Antibody substitutions against a HipA N-terminal subdomain 1 protein

The target is a bacterial protein containing a HipA N-terminal subdomain 1 domain, and the sequence used here may be only part of it. The site consists mainly of helices and neighbouring loops, with both hydrophobic and polar side chains.

Target sequence: MRIGNKLEVIYKGNIKAGELWVDDDGYHFEYDDAFIEDVTTRPISVNMSKTQKSYHSKELFHYFKSILSEGENREQICKALSIDPSDDWSLLALTCQYDTIGAITVKNIEHGTV

The binder is an antibody Fv, which starts as: VH: EVQLLESGGGLVRPGGSLRLSCAASEFTFVLYAMVWVRQAPGKGLEWVSAINAYNLKTYYADSVKSRFTISRDNSKNTLYLQMNSLRAEDTAVYYCARQKGLGSTALDLWGRGTLVTVSS VL: QSVLTQPPSVSAAPGQKVAVSCSGSSSNIGDGTVSWYQQLPGTAPKLLIYDNNKRASGIPDRFSGSKSGTSATLGITGLQTGDEADYYCGTWDFDINEQVFGGGTRLTVL

Co-folded model of the target and the binder:
């Protein structure tokens, strides 16, 4: 599977919450308009309130770092996926699509060349 | 063929303990969330516990919380359920199951189950 | 009582069709995706349908699923005597953070 620079963030298994991406300027997150306007949905993190649509950071946002595997488990997973254990983005993109327990998940979007 | 095989069931008195094991084969165990589901004789399915693949977060049904502990050993491709302070209502066939993943909580692979009987 | 409600039994003749209903709430069927399981007598459950309407590998197309609001339906056409089993719906409940199942429906093929 090709690892793109953009991931779809999913709320409760089927609702698009927003998009997370990386470029030369760092990491970006943007809430989907329908999600931010829906009073019944909670923010993806207490630190990423729905009162702000767009977020930018030079480092991967804490919530997404916190759901990544660590230690020996991380090394076993990275070996199984043939990725560098220090590569947080590839780990997030390839592994979080298999995690289905919890309210927030991540979907890898393969973007074709235009 | 992909398989899940439970073991460790048996007869135990109330207040006793058992440890269930589930051996996985023919798939990459470390990538999948794993689940225990039980079924009392003549009754329906009851979800018991789950463990996430990546951050190892654990979840428990209220009926077993604090008494049961789910764990996994990825080097042995094995899922465990430590059951303490067993009660008569814990009597059931215990199934090991794999979550499908990719946004789905469906259980796409099941073991044959192991019987736990809690009786004086 | 099970969190999801299913009729205790349904029956139909060979070759006919049957529907099995599953009722829940906004926190489970409403927000989540529904799966269906077949349990033949004396065996472990087997996944039939996932993500509301997708058939698991090896499941014939006479099995179908659908979801509307907080309810889901398993459809079985061309009934065979080998379809006699217990059928369970399941989904994740986002309020209690547990997988929840229906109480099961016994299908009899007469």
């Amino acid at each position: 599977m090709r690892i793109g620079n953009k991931l779809e963030v999913i709320y409760k298994g089927n609702i698009k919450a927003g998009e997370l991406w990386v470029d030369d300027d760092g990491y970006h997150f943007e809430y989907d308009d329908a999600f931010i306007e829906d009073v019944t949905t909670r923010p993806i993190s207490v630190n990423m309130s729905k009162t702000q649509k767009s977020y930018h950071s030079k480092e991967l946002f804490h919530y997404f770092k916190s759901i990544l595997s660590e230690g020996e488990n991380r090394e076993q997973i990275c070996k199984a996926l043939s990725i560098d254990p220090s590569d947080d983005w590839s780990l997030l993109a390839l592994t979080c699509q298999y995690d289905t327990i919890g309210a927030i998940t991540v979907k890898n979007i393969e973007h074709g060349t235009v | 063929e992909v398989q899940l095989l439970e073991s460790g069931g048996g007869l135990v008195r109330p207040g006793g303990s058992l440890r269930l094991s589930c051996a996985a084969s023919e798939f990459t165990f470390v990538l999948y969330a794993m689940v225990w589901v039980r079924q009392a004789p003549g009754k329906g399915l009851e979800w018991v516990s789950a463990i996430n693949a990546y951050n190892l977060k654990t979840y428990y049904a209220d009926s077993v919380k604090s008494r049961f502990t789910i764990s996994r050993d990825n080097s042995k491709n094995t899922l465990y359920l430590q059951m303490n302070s067993l009660r008569a209502e814990d009597t059931a066939v215990y199934y090991c199951a794999r979550q499908k993943g990719l946004g789905s909580t469906a259980l796409d692979l099941w073991g044959r189950g192991t019987l736990v009987t809690v009786s004086s | 009582q099970s969190v999801l409600t299913q009729p205790p039994s349904v029956s139909a003749a060979p070759g006919q069709k049957v529907a099995v209903s599953c009722s829940g709430s906004s926190s489970n069927i409403g927000d989540g995706t529904v799966s269906w399981y077949q349990q033949l007598p004396g065996t472990a459950p087997k996944l039939l349908i996932y993500d509301n309407n997708k058939r698991a590998s090896g499941i014939p197309d006479r099995f179908s699923g659908s979801k509307s609001g907080t309810s889901a339906t398993l459809g079985i056409t061309g009934l065979q005597t080998g379809d006699e089993a217990d059928y369970y719906c399941g989904t994740w409940d986002f309020d209690i953070n547990e997988q929840v199942f229906g109480g099961g429906t016994r299908l009899t093929v007469l």

Residues are numbered sequentially along each chain, not by an antibody scheme. All structures and binding effects described here are computed predictions, not experimental measurements. Each mutant is compared with the parent sequence, meaning the best design so far. The first parent has no reliably modelled position on the target.

1. Is this binder improved by heavy-chain S104Q + light-chain F94E? Prediction: It appears not; binding worsens. The substitutions lengthen a polar side chain in CDR-H3 and replace an aromatic ring in CDR-L3 with a negative charge. Neither antibody can be placed on the target with confidence, so contacts cannot explain the decline. The starting sequence remains the parent.

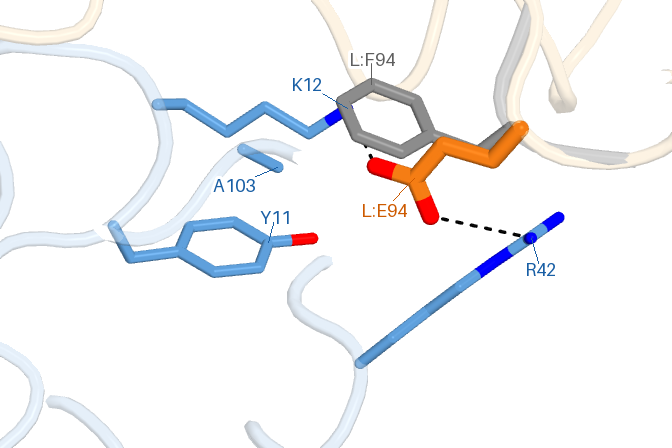
Light-chain F94E near target Tyr11, Lys12, Arg42 and Ala103, with the parent overlaid on the mutant's pose (old side chain gray, new one orange, target residues blue). The close-ups each come from a single predicted structure, whose polar contacts are dashed; the description keeps to bonds found in a majority of the models.

2. Is heavy-chain Y54M likely to strengthen binding? Prediction: Yes, likely, and by a large margin. The antibody now has a well-defined pose. In CDR-H2, Met54 lies against target Ile77, Thr95, Tyr98 and Asp99, while its backbone hydrogen-bonds to target Asn73 and Asp99. An aliphatic side chain probably fits this partly hydrophobic recess better than a bulky tyrosine ring. This mutant becomes the parent sequence.

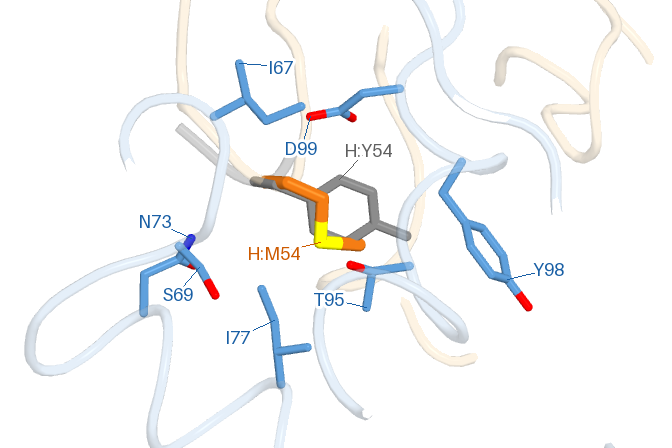
Heavy-chain Y54M among target Asn73, Ile77, Thr95, Tyr98 and Asp99.

3. Weaker or stronger: the binder with heavy-chain A50M? Prediction: Weaker. Ala50 in CDR-H2 only grazes target Ile101, and methionine makes fuller contact. However, heavy-chain Asn55 loses target Ile67, heavy-chain Thr105 loses target Thr100, and light-chain Asp31 gives up a backbone hydrogen bond to target Asn14. The added bulk may push the partners out of alignment. Ala50 stays.

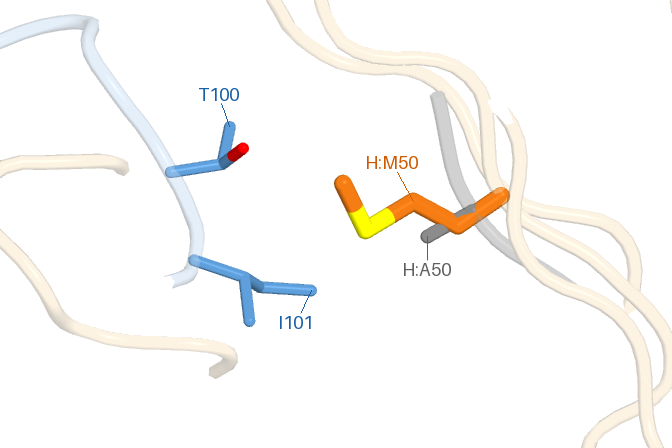
Heavy-chain A50M beside target Thr100 and Ile101.

4. How is binding affected by heavy-chain M54I? Prediction: It isn't, really. Isoleucine keeps the backbone hydrogen bonds to target Asn73 and Asp99 and adds a backbone bond and packing with Ser69, but no longer reaches Ile77 or Tyr98. Some contacts elsewhere also go, including the hydrogen bond from heavy-chain Gln99 to target Thr100. Gains and losses seem to cancel, and Met54 is retained.

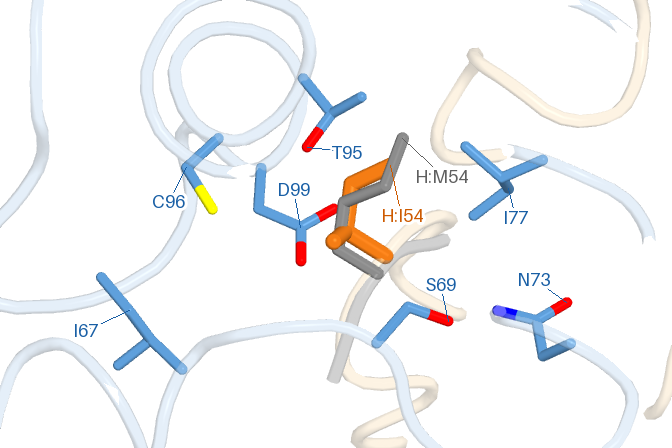
Heavy-chain M54I with target Ser69, Asn73, Ile77, Thr95 and Asp99.

5. Is this binder improved by heavy-chain T105H? Prediction: It appears not; little changes. Thr105 in CDR-H3 rests against target Thr100, whereas histidine hydrogen-bonds to the target backbone at Thr100 and Gly102. Heavy-chain Leu31 and Asn52 gain interactions too. The new hydrogen bonds may only repay the cost of taking polar groups out of water. The parent sequence is unchanged.

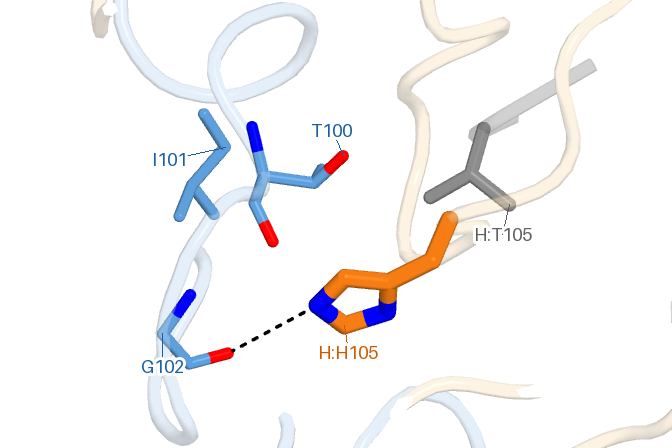
Heavy-chain T105H beside target Thr100, Ile101 and Gly102.

6. Is heavy-chain L102S + light-chain F94Y likely to strengthen binding? Prediction: Yes, likely. Ser102 in CDR-H3 gives up leucine's packing against target Gln97 and Tyr98 but keeps the backbone-to-backbone hydrogen bond with Gln97. Tyr94 in CDR-L3 preserves the ring's contacts with target Lys12 and Ala103 and adds a hydrogen bond to the Gly13 backbone. That bond may help, though neither substitution is tested alone. Both are carried forward.

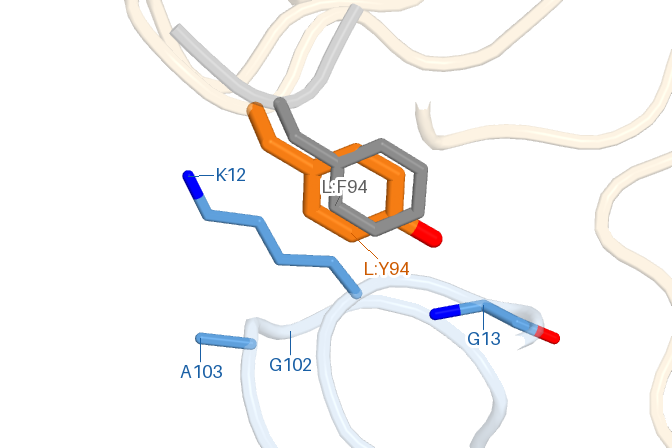
Light-chain F94Y with target Lys12, Gly13, Gly102 and Ala103.

7. Weaker or stronger: the binder with heavy-chain A33G + Y59M? Prediction: Weaker. Gly33 in CDR-H1 loses alanine's faint contact with target Asp99, and Met59 in CDR-H2 meets target Ile101 as tyrosine does. Heavy-chain Asn52 gains contacts with target Thr100 and Ile101, while CDR-H3 loses some of its own there. A more flexible CDR-H1, the missing ring or both could be responsible. Neither substitution is kept.

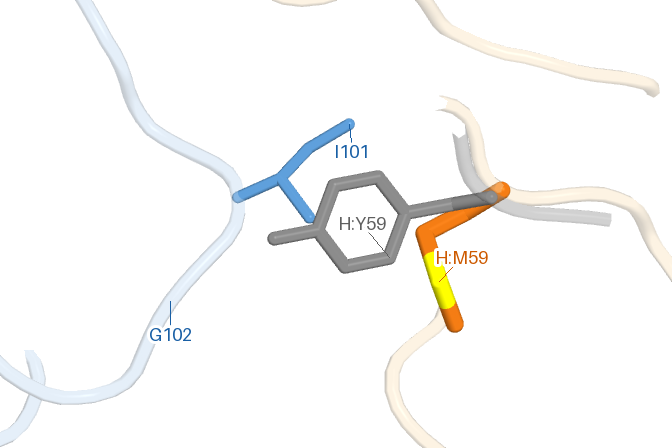
Heavy-chain Y59M next to target Ile101 and Gly102.

8. How is binding affected by heavy-chain V30L + Q99L? Prediction: Positively. Val30 in CDR-H1 touches only target Ile77, while the longer leucine spans Gln76, Ile77 and Ala80 on that helix. Leu99 in CDR-H3 forfeits glutamine's hydrogen bond to target Thr100 but stays against Ile101, now joined by heavy-chain Thr105. Broader hydrophobic contact plausibly outweighs both that loss and a broken salt bridge between light-chain Asp31 and target Lys12. The pair enters the parent sequence together.

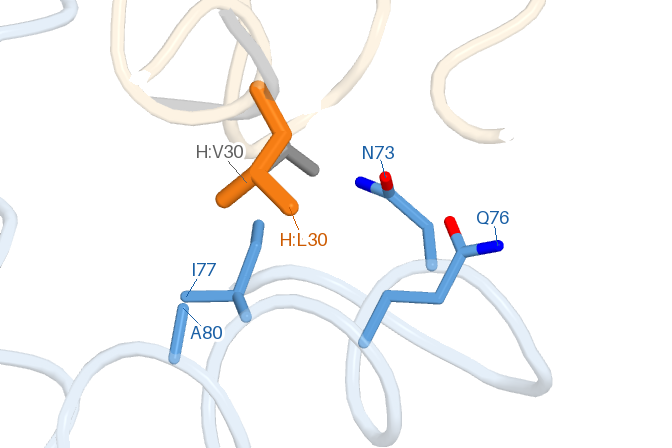
Heavy-chain V30L alongside target Asn73, Gln76, Ile77 and Ala80.

9. Is this binder improved by heavy-chain L30D + S104A? Prediction: It appears not; binding worsens sharply. In the parent, Leu30 covers the target helix and the Ser104 backbone hydrogen-bonds to target Thr100. The mutant has no dependable pose. A charge facing nonpolar target Ile77 and Ala80 is a plausible cause, although a contribution from S104A cannot be excluded. Both are dropped.

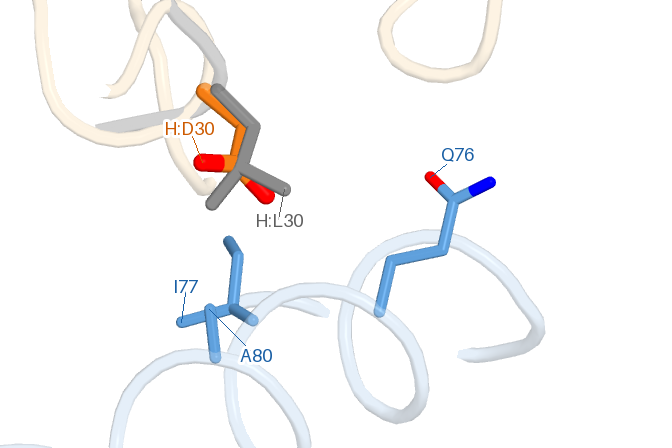
Heavy-chain L30D near target Gln76, Ile77 and Ala80, with the mutant overlaid on the parent's pose.

10. Is heavy-chain G101Y likely to strengthen binding? Prediction: Yes, likely. Gly101 in CDR-H3 hardly reaches target Gln97 and Tyr98, whereas tyrosine lies against both. Heavy-chain Ser102 adds packing and a hydrogen bond with target Gln97, and the light-chain salt bridge to target Lys12 returns. The ring appears to fill unused space, more than offsetting contacts lost by heavy-chain Asn55, Gly103 and Thr105. Tyr101 joins the parent sequence.

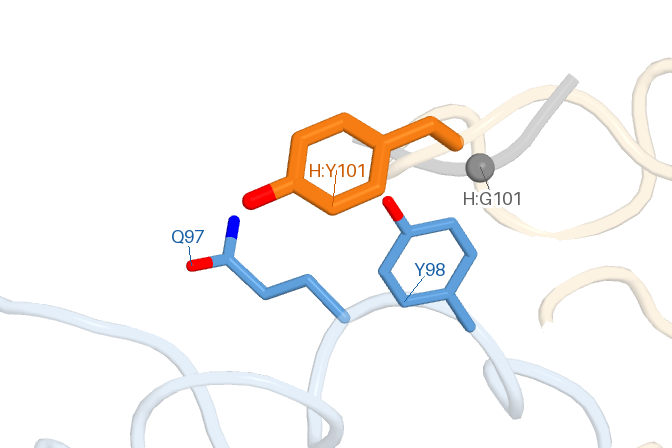
Heavy-chain G101Y with target Gln97 and Tyr98.

11. Weaker or stronger: the binder with heavy-chain Y32R + S104D? Prediction: Much weaker. Tyr32 in CDR-H1 sits against target Tyr98, which arginine only brushes. Asp104 keeps the backbone hydrogen bond to target Thr100 but brings a charge with no evident partner. Lost aromatic packing, the cost of desolvating new charges or both may explain the drop. The parent sequence stands.

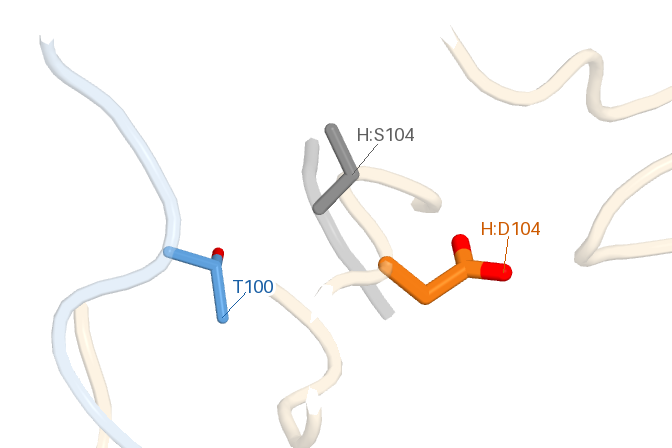
Heavy-chain S104D beside target Thr100.

12. How is binding affected by heavy-chain L30I + L31F? Prediction: Negatively. In CDR-H1, Ile30 keeps target Ile77 but trades Ala80 for Gln76. Phe31 picks up target Ala80 in addition to leucine's partners, Leu81 and Tyr98. Heavy-chain Thr105, meanwhile, loses target Ile101. Both positions remain hydrophobic, which suggests that shape matters here as well. Both leucines stay.

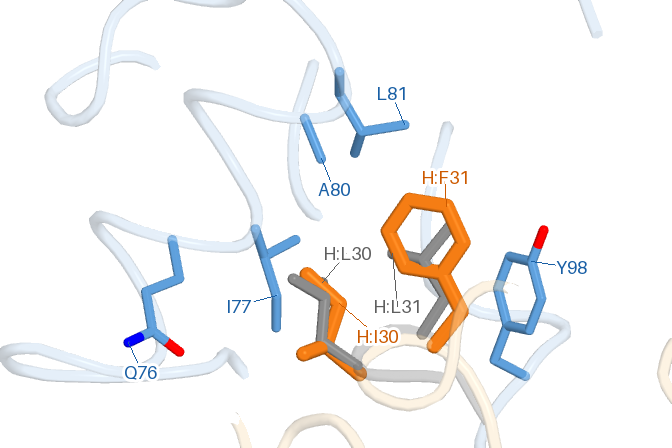
Heavy-chain L30I + L31F with target Gln76, Ile77, Ala80, Leu81 and Tyr98.

13. Is this binder improved by heavy-chain S104L? Prediction: It appears not; binding stays about the same. Leucine adds a contact with target Gly13 and preserves the hydrogen bond to target Thr100. That bond uses the antibody's backbone, which may be why such a different side chain is tolerated. Ser104 is retained.

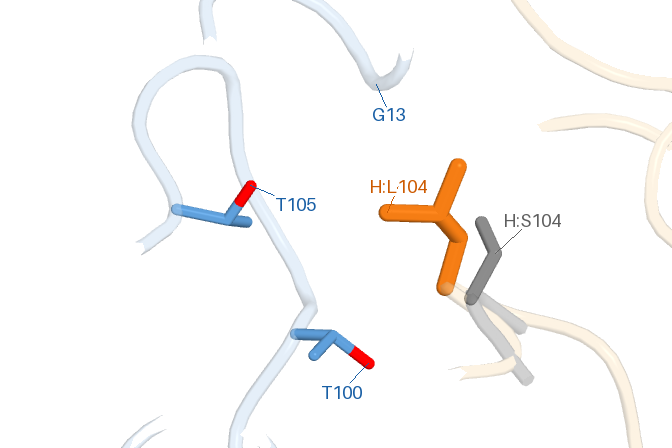
Heavy-chain S104L with the target's Gly13, Thr100 and Thr105.

14. Is heavy-chain L31F + Y59F likely to strengthen binding? Prediction: No, it probably weakens it greatly. Phe31 again extends to target Ala80, which heavy-chain Leu30 loses. Phe59 still meets target Ile101, but heavy-chain Thr105 no longer does. Crowding at the helix or removal of the tyrosine hydroxyl may matter, though these modest shifts do not fully explain so large a decline. Neither substitution is kept.

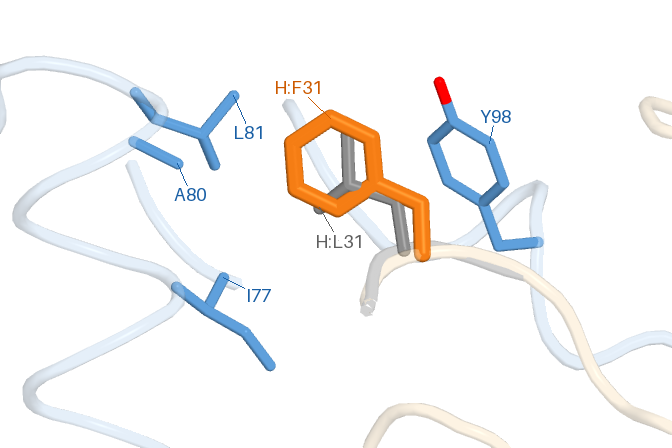
Heavy-chain L31F among target Ile77, Ala80, Leu81 and Tyr98.

15. Weaker or stronger: the binder with heavy-chain Y32S? Prediction: Much weaker. Serine loses the ring's packing against target Tyr98 and finds no lasting contact of its own. Heavy-chain Leu30, Ser102 and Thr105 also lose interactions. As a single substitution, this points directly to Tyr32, whose ring may both engage the target and brace nearby antibody loops. The tyrosine stays.

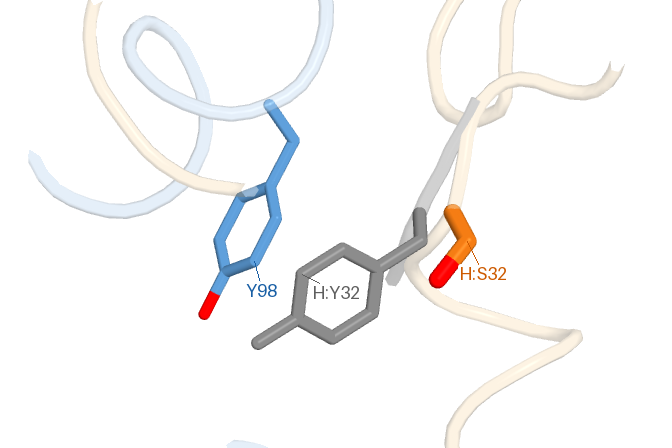
Heavy-chain Y32S beside target Tyr98.

16. How is binding affected by heavy-chain L31Y + N52A? Prediction: Very negatively. In the parent, Leu31 contacts target Leu81 and Tyr98, and Asn52 in CDR-H2 contacts target Asp99. The mutant cannot be placed reliably. Every mutant with a ring at heavy-chain position 31 fares worse, consistent with limited room, but each carries a second substitution that could be the cause. The parent sequence is kept.

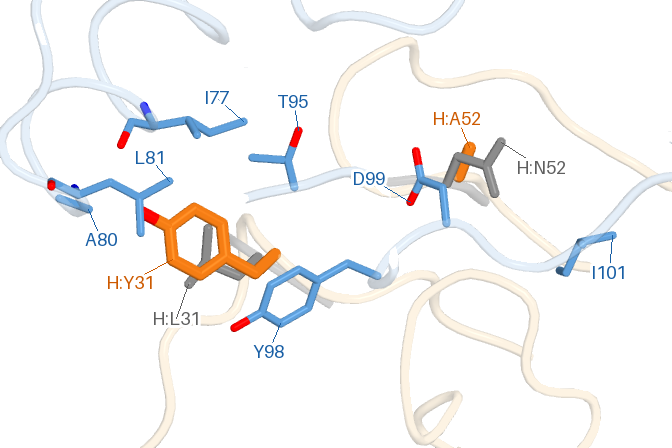
Heavy-chain L31Y + N52A near target Leu81, Tyr98, Asp99 and Ile101, with the mutant overlaid on the parent's pose.

17. Is this binder improved by heavy-chain Y59M alone? Prediction: It appears not; binding worsens greatly. Methionine still touches target Ile101, but heavy-chain Thr105 loses its packing there, as does heavy-chain Ser102 at target Gln97. The rigid, hydroxyl-bearing ring may support the interface in a way that a flexible chain cannot, although the contacts give only a partial explanation. Tyr59 stays.

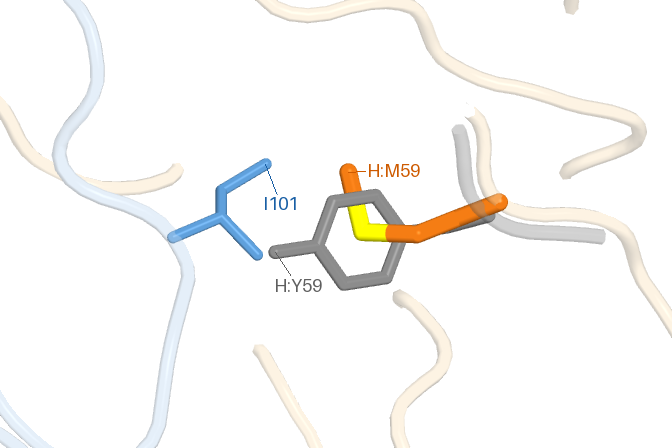
Heavy-chain Y59M beside target Ile101.

The best design is mutant 10, which is predicted to bind far better than the start and has a confidently modelled interface. It carries heavy-chain V30L + Y54M + Q99L + G101Y + L102S and light-chain F94Y.

Final sequence: VH: EVQLLESGGGLVRPGGSLRLSCAASEFTFLLYAMVWVRQAPGKGLEWVSAINAMNLKTYYADSVKSRFTISRDNSKNTLYLQMNSLRAEDTAVYYCARLKYSGSTALDLWGRGTLVTVSS VL: QSVLTQPPSVSAAPGQKVAVSCSGSSSNIGDGTVSWYQQLPGTAPKLLIYDNNKRASGIPDRFSGSKSGTSATLGITGLQTGDEADYYCGTWDYDINEQVFGGGTRLTVL

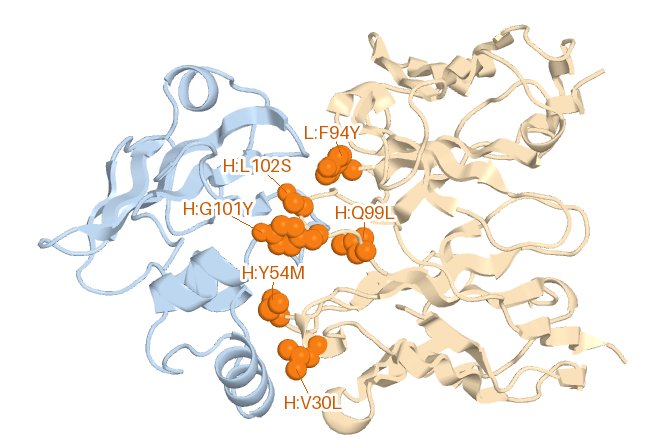
The final complex, with the target pale blue, the antibody pale orange and the side chains that differ from the start as orange spheres.

The predictions favor a binder that covers the target helix around Ile77 and grips the target loop from Gln97 to Ile101. On the helix side, they favor aliphatic heavy-chain residues: leucine at 30 and 31, and methionine or isoleucine at 54, with the backbone at 53 and 54 hydrogen-bonded to target Asn73 and Asp99.

Along the loop, they favor aromatic rings. Heavy-chain Tyr32 and Tyr101 meet target Tyr98, while heavy-chain Tyr59 and light-chain Trp92 meet target Ile101, helped by heavy-chain Leu99 and Thr105. Heavy-chain positions 102 and 104 supply backbone hydrogen bonds, and light-chain Asp31 and Tyr94 offer target Lys12 a negative charge and a ring.

The predictions argue most clearly against tyrosine at heavy-chain 54, a bulky methionine at heavy-chain 50, and removing the ring of heavy-chain Tyr32 or Tyr59. On evidence from paired substitutions only, they also discourage rings at heavy-chain 31 and acidic residues at heavy-chain 30 or light-chain 94.